The target is a bacterial response regulator, possibly a single domain of it.

Target sequence: MLQILLIEDEQRIAELIKRGLEEQGYAVTVAFDGLTGKKLAIGNQYDIIITDIILPSINGIDLCKQIRNVKPDVPINVVCF

Starting nanobody, numbered sequentially along the chain: QVQLVETGGGLVQPGGSLRLSCAASGFTFIIILMGWARQVPGKGLEWVSYINYGGDSDYQDSVKGRFTISRDNAKSTVYLQMNSLKPEDTAVYYCATLAVDIDTRRISSSWGQGTQVTVSS

The predicted pose of the binder on its target:
Amino acid sequence: MLQILLIEDEQRIAELIKRGLEEQGYAVTVAFDGLTGKKLAIGNQYDIIITDIILPSINGIDLCKQIRNVKPDVPINVVCF
Amino acid sequence: QVQLVETGGGLVQPGGSLRLSCAASGFTFIIILMGWARQVPGKGLEWVSYINYGGDSDYQDSVKGRFTISRDNAKSTVYLQMNSLKPEDTAVYYCATLAVDIDTRRISSSWGQGTQVTVSS
Repeated sequence: MLQILLIEDEQRIAELIKRGLEEQGYAVTVAFDGLTGKKLAIGNQYDIIITDIILPSINGIDLCKQIRNVKPDVPINVVCF
Repeated sequence: QVQLVETGGGLVQPGGSLRLSCAASGFTFIIILMGWARQVPGKGLEWVSYINYGGDSDYQDSVKGRFTISRDNAKSTVYLQMNSLKPEDTAVYYCATLAVDIDTRRISSSWGQGTQVTVSS
């Protein structure tokens, strides 16, 4: 089962995405802020990390760069702007 | 990659209505989430409403009760019915999706080019 980390600060949007992905056979962990998301991404193994999907932001762009710098070997579909 | 075509924007008076459409096309995808964000003049992007494949939806507080999102799965199309429009609803409305490629299991997002909605006397 593929493991997804979803980093999304809007809880209503995160829940819609989580339910949709779970219906497709993914296991989803949600982080509601960038700090928690970064800690989870660095400390755990995920197949896919999704961040900054709805509203691109400077913080989301920086978070994406930070994760890619630490996890270059993970085949990740990071959705960043 | 999913391609999006937005229609339905325009100029209306306060209290009027508009219906936005967003049609998705491309190779075989499962669309996890589809909906609308808007760029309000002088502000950043804000989400408006989203609906997932199962039909679950939610709305930003400022539009709840006035806007209705719906999905026609046969046409891969999402609609936003906007009633009781106010000048503060003036914005460029963008359709956005999150989709899974059935064959590769790759997850991607796509955005439309935007459609202008102007609410003015």

All structures and binding effects described here were predicted from computer-generated interfaces, not measured.

## Step 1: Positions 50, 98 and 106

With the binder substitutions tyrosine 50 to methionine, leucine 98 to phenylalanine and arginine 106 to serine, predicted binding went down. Phe98 in CDR3 reached beyond target Ile17 to Ile50, Val79 and Phe81, but the binder's framework Trp47 lost target Glu10 and Arg12. A bigger side chain may gain contact locally while disturbing the fit elsewhere.

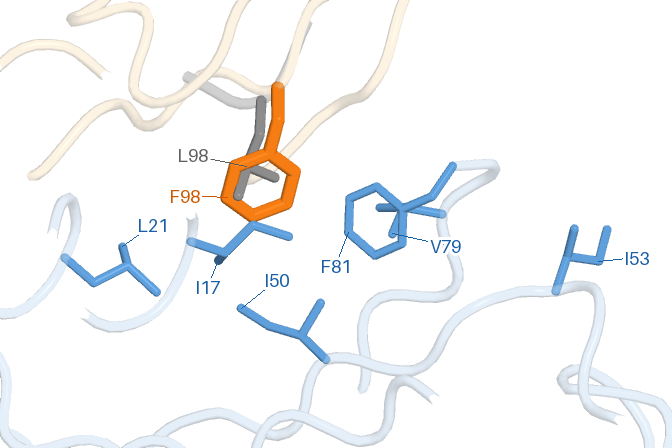
Leucine 98 to phenylalanine, with the old side chain gray, the new one orange and target residues, including Ile17, Val79 and Phe81, blue. Here and below, any dashes link polar atoms that lie close in one sampled model; the text follows the consensus of the predictions, so the two can differ.

## Step 2: Positions 30, 50 and 98

The variant with isoleucine 30 to tryptophan, tyrosine 50 to arginine and leucine 98 to tyrosine had lower predicted affinity than the starting design. Arg50 formed a salt bridge with target Glu10, while Tyr98 left target Ile17 for Val79, Cys80 and Phe81. The binder shifted, suggesting that these side chains did not suit the original arrangement.

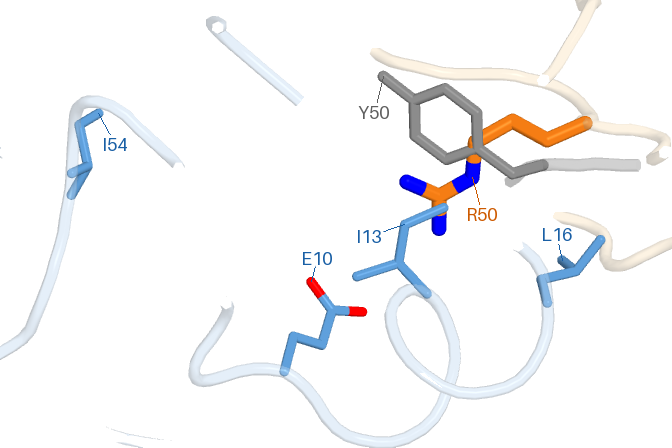
Tyrosine 50 to arginine, near target Glu10 and Ile13.

## Step 3: Position 59

With tyrosine 59 to glutamate installed, the nanobody was predicted to be a roughly equivalent binder, and the substitution was not kept. The backbone hydrogen bond from position 59 to target Arg12 disappeared, but binder Gln60 bonded to that arginine instead, perhaps compensating.

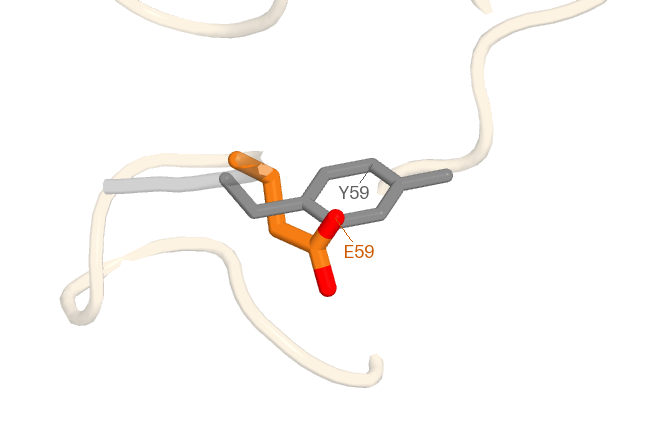
Tyrosine 59 to glutamate, with no target residue close enough to draw.

## Step 4: Positions 32, 57 and 59

As for isoleucine 32 to lysine, serine 57 to valine and tyrosine 59 to asparagine, the variant was predicted to bind far more loosely. It could not be placed reliably on the target, so its contacts are unknown. Ile32 in CDR1 had rested against target Gly20 and Leu21, where burying a charge would plausibly be costly.

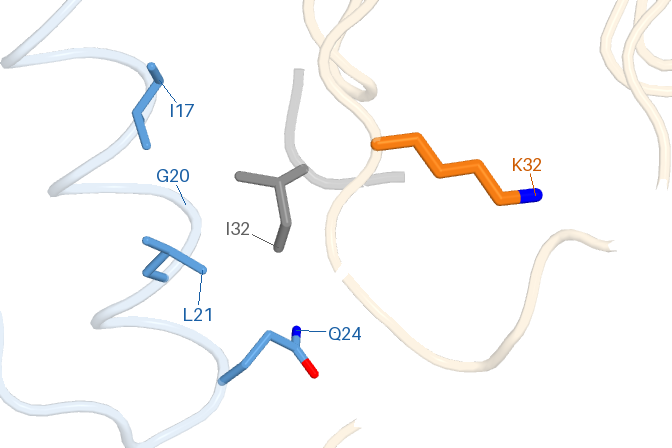
Isoleucine 32 to lysine, near target Gly20 and Leu21.

## Step 5: Positions 100, 102 and 105

Predicted binding went up with valine 100 to isoleucine, isoleucine 102 to lysine and arginine 105 to isoleucine, making this the best design so far. Ile105 traded arginine's hydrogen bonds to target Gln24 and Tyr26 for nonpolar contact with Leu2 and Ile48. Ile100 stayed against target Tyr26, and Lys102 had no lasting partner. Better hydrophobic packing by CDR3 may explain the gain, though no single substitution can be credited.

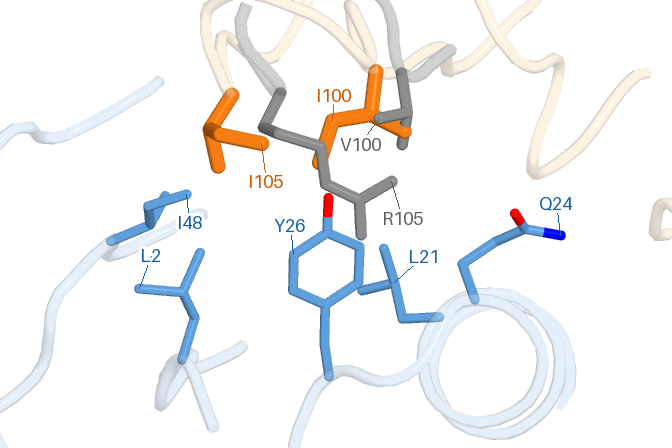
Arginine 105 to isoleucine and valine 100 to isoleucine, near target Leu2, Tyr26 and Ile48.

## Step 6: Positions 50, 53 and 105

After tyrosine 50 to phenylalanine, tyrosine 53 to glutamate and isoleucine 105 to arginine, computed affinity was lower than for the best design so far. Arg105 gave up target Leu2 and Ile48 without recovering its earlier hydrogen bonds. Glu53 bonded to target Gln24 but sat near Glu23, whose negative charge probably repelled it.

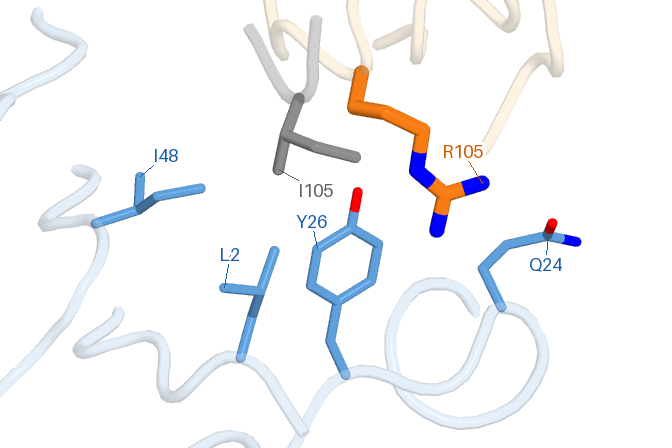
Isoleucine 105 to arginine, near target Leu2, Gln24, Tyr26 and Ile48.

## Step 7: Positions 52, 53 and 59

Changing asparagine 52 to aspartate, tyrosine 53 to tryptophan and tyrosine 59 to isoleucine gave a markedly inferior binder in the prediction. Asp52 gained a salt bridge to target Arg19 but lost asparagine's hydrogen bond to the Leu16 backbone. The binder's backbone bonds to target Arg12 and Glu23 also went, and new charge pairing apparently could not make up the difference.

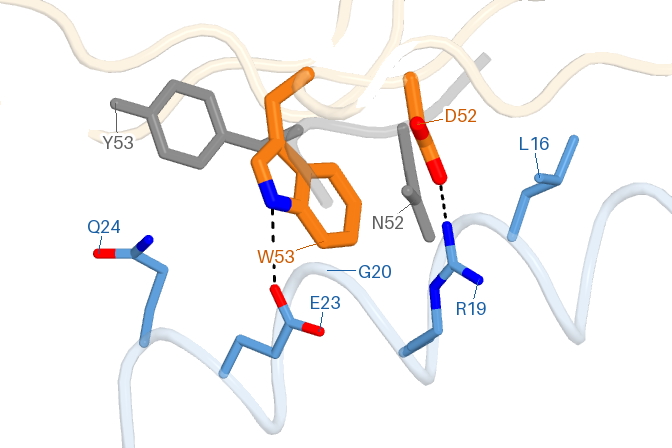
Asparagine 52 to aspartate and tyrosine 53 to tryptophan, near target Leu16, Arg19 and Glu23.

## Step 8: Positions 32, 53 and 107

As for isoleucine 32 to leucine, tyrosine 53 to histidine and isoleucine 107 to serine, modelled binding was much like that of the best design so far, which was retained. Leu32 preserved contact with target Gly20 and Leu21 and added Ile17. Ser107 lost target Ile50 but hydrogen-bonded to Asn77, possibly an even trade.

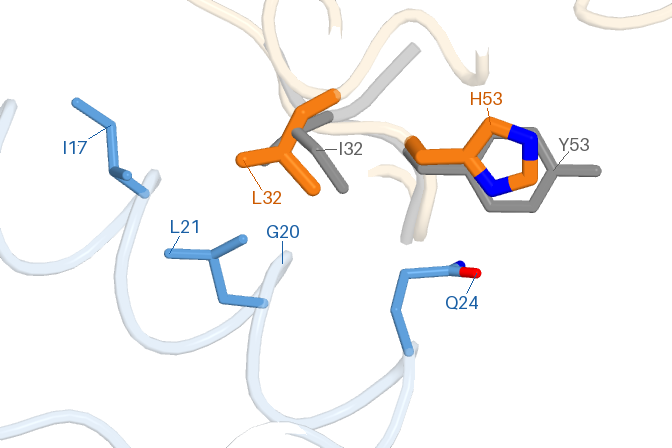
Isoleucine 32 to leucine and tyrosine 53 to histidine, near target Gly20, Leu21 and Gln24.

## Step 9: Position 109

With serine 109 to phenylalanine alone, predicted binding rose, and the substitution was carried forward. Serine had touched only target Val79, whereas the ring lay across Val79, Cys80 and Phe81. Covering this hydrophobic patch likely outweighed the loss of the hydrogen bond from binder Gly54 to target Glu23.

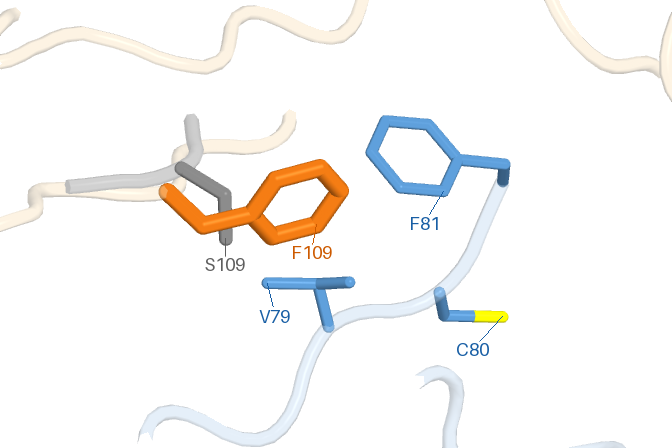
Serine 109 to phenylalanine, near target Val79, Cys80 and Phe81.

## Step 10: Positions 29, 105 and 107

The variant with phenylalanine 29 to serine, isoleucine 105 to serine and isoleucine 107 to valine had higher predicted affinity and became the best design so far. Ser105 hydrogen-bonded to target Tyr26, while Val107 kept target Ile50 and Asn77 but released Ile48. Binder Ile100 now reached target Leu21, so smaller neighbours may have let CDR3 settle. Position 29 made no stable contact before or after.

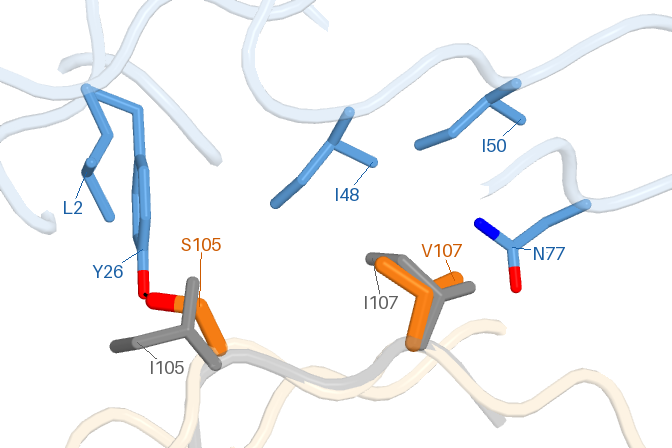
Isoleucine 107 to valine and isoleucine 105 to serine, near target Tyr26, Ile50 and Asn77.

## Step 11: Position 52

With asparagine 52 to histidine in place, the nanobody was expected to be an inferior binder. Histidine leaned against target Leu16 and Arg19 but lacked the hydrogen bond to the Leu16 backbone. Aspartate had lost the same bond in step 7, which suggests that asparagine's amide is particularly well placed here.

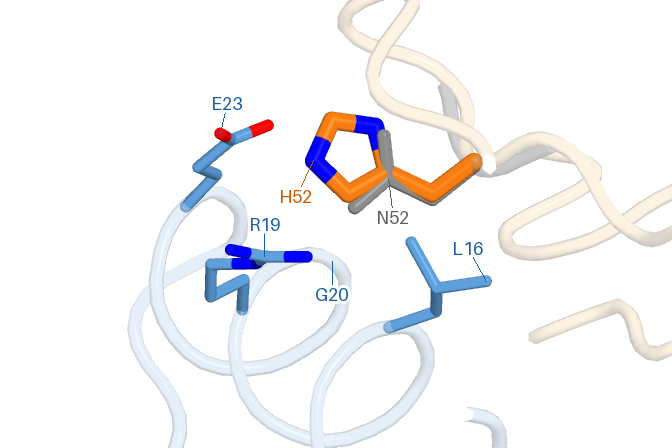
Asparagine 52 to histidine, near target Leu16 and Arg19.

## Step 12: Positions 33, 50 and 56

For leucine 33 to valine, tyrosine 50 to isoleucine and aspartate 56 to leucine, the prediction was much looser binding. Binder Val33 and Ile50 still touched the target helix, but neither reached target Phe81. Leu56 removed a negative charge near target Glu23 and met Arg19, apparently too little to offset the lost packing.

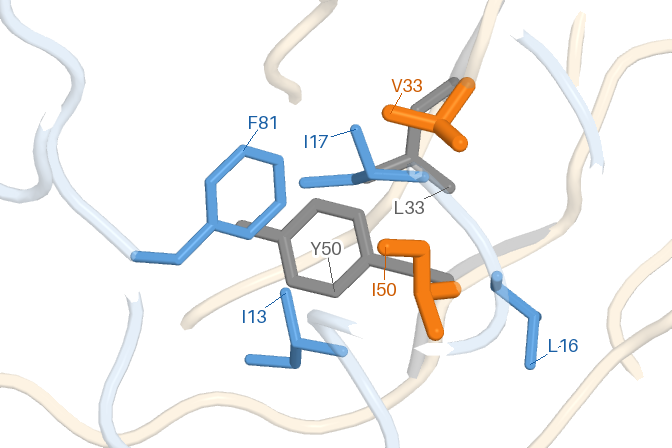
Leucine 33 to valine and tyrosine 50 to isoleucine, near target Ile13, Leu16, Ile17 and Phe81.

## Step 13: Positions 30, 33 and 56

With isoleucine 30 to valine, leucine 33 to alanine and aspartate 56 to asparagine, predicted binding fell sharply. Val30 kept target Gln24, and Asn56 hydrogen-bonded to target Arg19. However, Ala33 only grazed target Leu16 and Ile17, and binder Tyr50 lost target Ile13 and Phe81. Together with step 12, this hints that Leu33 supports the hydrophobic centre of the interface.

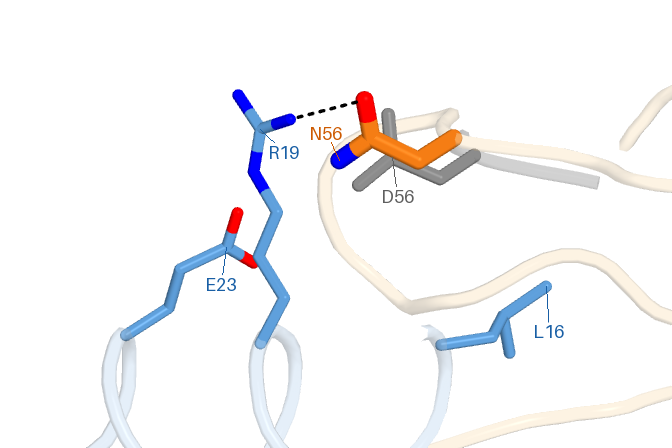
Aspartate 56 to asparagine, near target Leu16, Arg19 and Glu23.

## Step 14: Positions 56, 58 and 105

The variant with aspartate 56 to glutamate, aspartate 58 to serine and serine 105 to histidine had about the same computed affinity and was set aside. Glu56 formed a salt bridge with target Arg19 but remained near Glu23, while Ser58 largely let go of target Arg12. His105 kept the hydrogen bond to target Tyr26. Gains and losses may have cancelled.

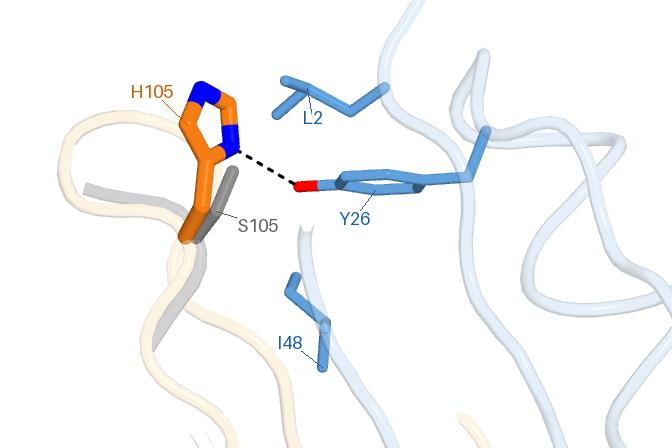
Serine 105 to histidine, near target Leu2 and Tyr26.

## Step 15: Positions 98, 102 and 105

With leucine 98 to glycine, lysine 102 to tyrosine and serine 105 to arginine installed, the binder was predicted to be greatly inferior. Gly98, having no side chain, lost target Ile17 and Phe81 and probably left a cavity. Tyr102 and Arg105 found new contacts, including a salt bridge from Arg105 to target Asp47, but gave up hydrogen bonds to target Gln24 and Tyr26.

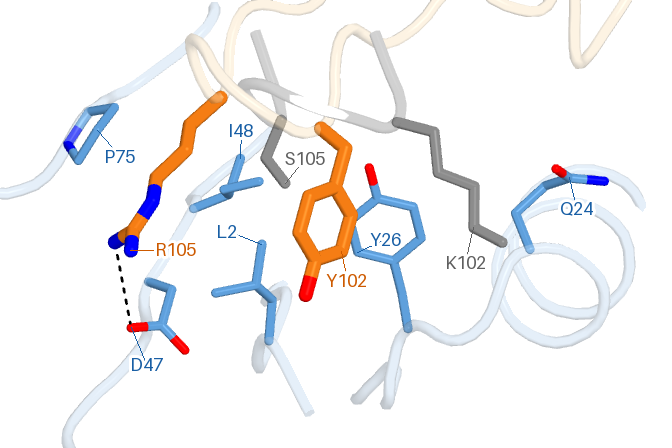
Serine 105 to arginine and lysine 102 to tyrosine, near target Leu2, Tyr26 and Asp47.

## Step 16: Position 100

As for isoleucine 100 to tyrosine, this lone substitution was predicted to loosen binding greatly. The ring touched target Tyr26 and Ile48 but lost Leu21, and binder Ser105 no longer bonded to Tyr26. A site that had accepted valine and isoleucine seemed poorly shaped for a long aromatic side chain.

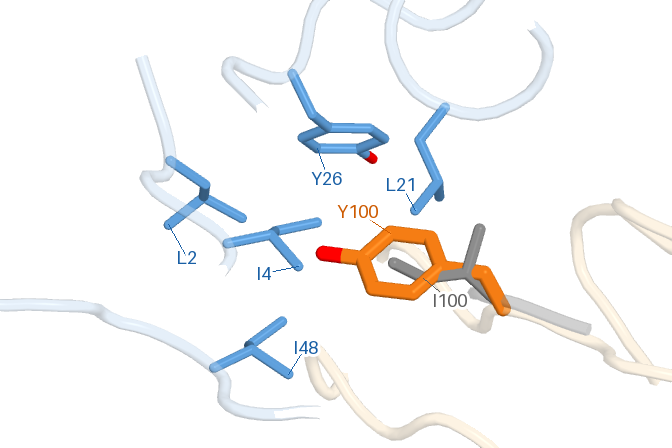
Isoleucine 100 to tyrosine, near target Leu21, Tyr26 and Ile48.

## Step 17: Positions 30, 53 and 105

With isoleucine 30 to phenylalanine, tyrosine 53 to alanine and serine 105 to asparagine, predicted binding stayed about level, and nothing was carried forward. Phe30 still lay against target Gln24, and Asn105 preserved the hydrogen bond to target Tyr26. Tyr53 had only brushed the target, so its ring was probably dispensable.

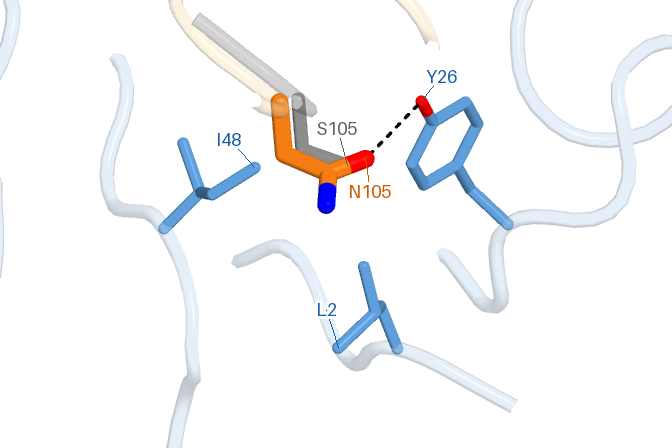
Serine 105 to asparagine, near target Leu2 and Tyr26.

## Step 18: Positions 30, 54 and 106

After isoleucine 30 to serine, glycine 54 to aspartate and arginine 106 to aspartate, modelled affinity was far lower than for the best design so far. Ser30 hydrogen-bonded to target Gln24, but Asp54 pressed a negative charge against target Glu23, a likely penalty. Asp106 had no steady partner, though neighbouring Ser105 lost its bond to target Tyr26.

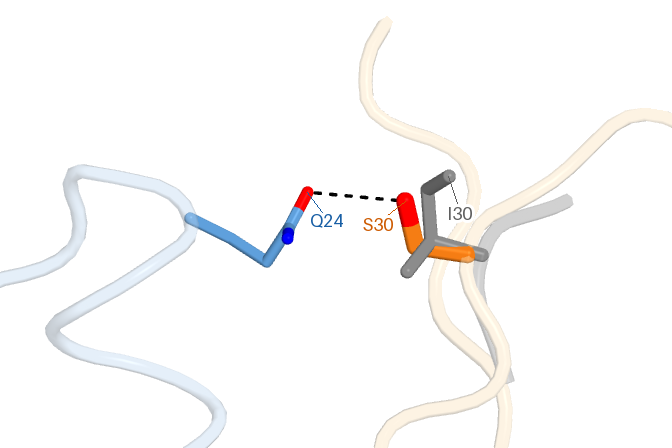
Isoleucine 30 to serine, near target Gln24.

## The resulting design

The best design overall came from step 10 and was predicted to bind far better than the start, with a confidently modelled interface. Steps 5, 9 and 10 together left it with Ser29, Ile100, Lys102, Ser105, Val107 and Phe109.

Final sequence: QVQLVETGGGLVQPGGSLRLSCAASGFTSIIILMGWARQVPGKGLEWVSYINYGGDSDYQDSVKGRFTISRDNAKSTVYLQMNSLKPEDTAVYYCATLAIDKDTSRVSFSWGQGTQVTVSS

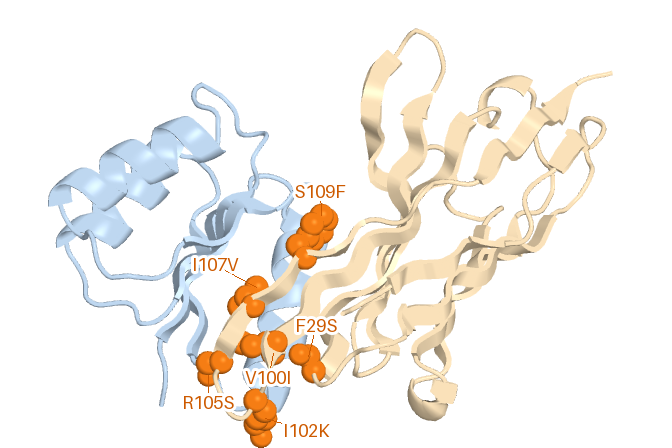
The final complex, with the target pale blue, the binder pale orange and side chains that differ from the start as orange spheres.

## What this target wants from a binder

The predictions favor hydrophobic coverage of the target helix from Ile13 to Leu21 and of the patch from Val79 to Phe81. On the binder, that means aliphatic side chains at 32 and 100, leucines at 33 and 98, and aromatic rings at 47, 50 and 109. Single substitutions support Ile100 and Phe109. The other preferences rest on combined substitutions or, for Trp47, on contacts alone.

Around this core, they favor Asn52 bonding to the target's Leu16 backbone and a neutral hydrogen-bonding residue at 105 facing target Tyr26. Binder Asp61 pairs with target Arg12, while positions 30, 53, 59 and 107 allow some variety.

The predictions argue against shrinking binder residue 33, resizing 98, placing tyrosine at 100, putting a charge at 32, or adding acidic residues at 53 or 54 near target Glu23. They also discourage trading a close hydrophobic fit for a salt bridge.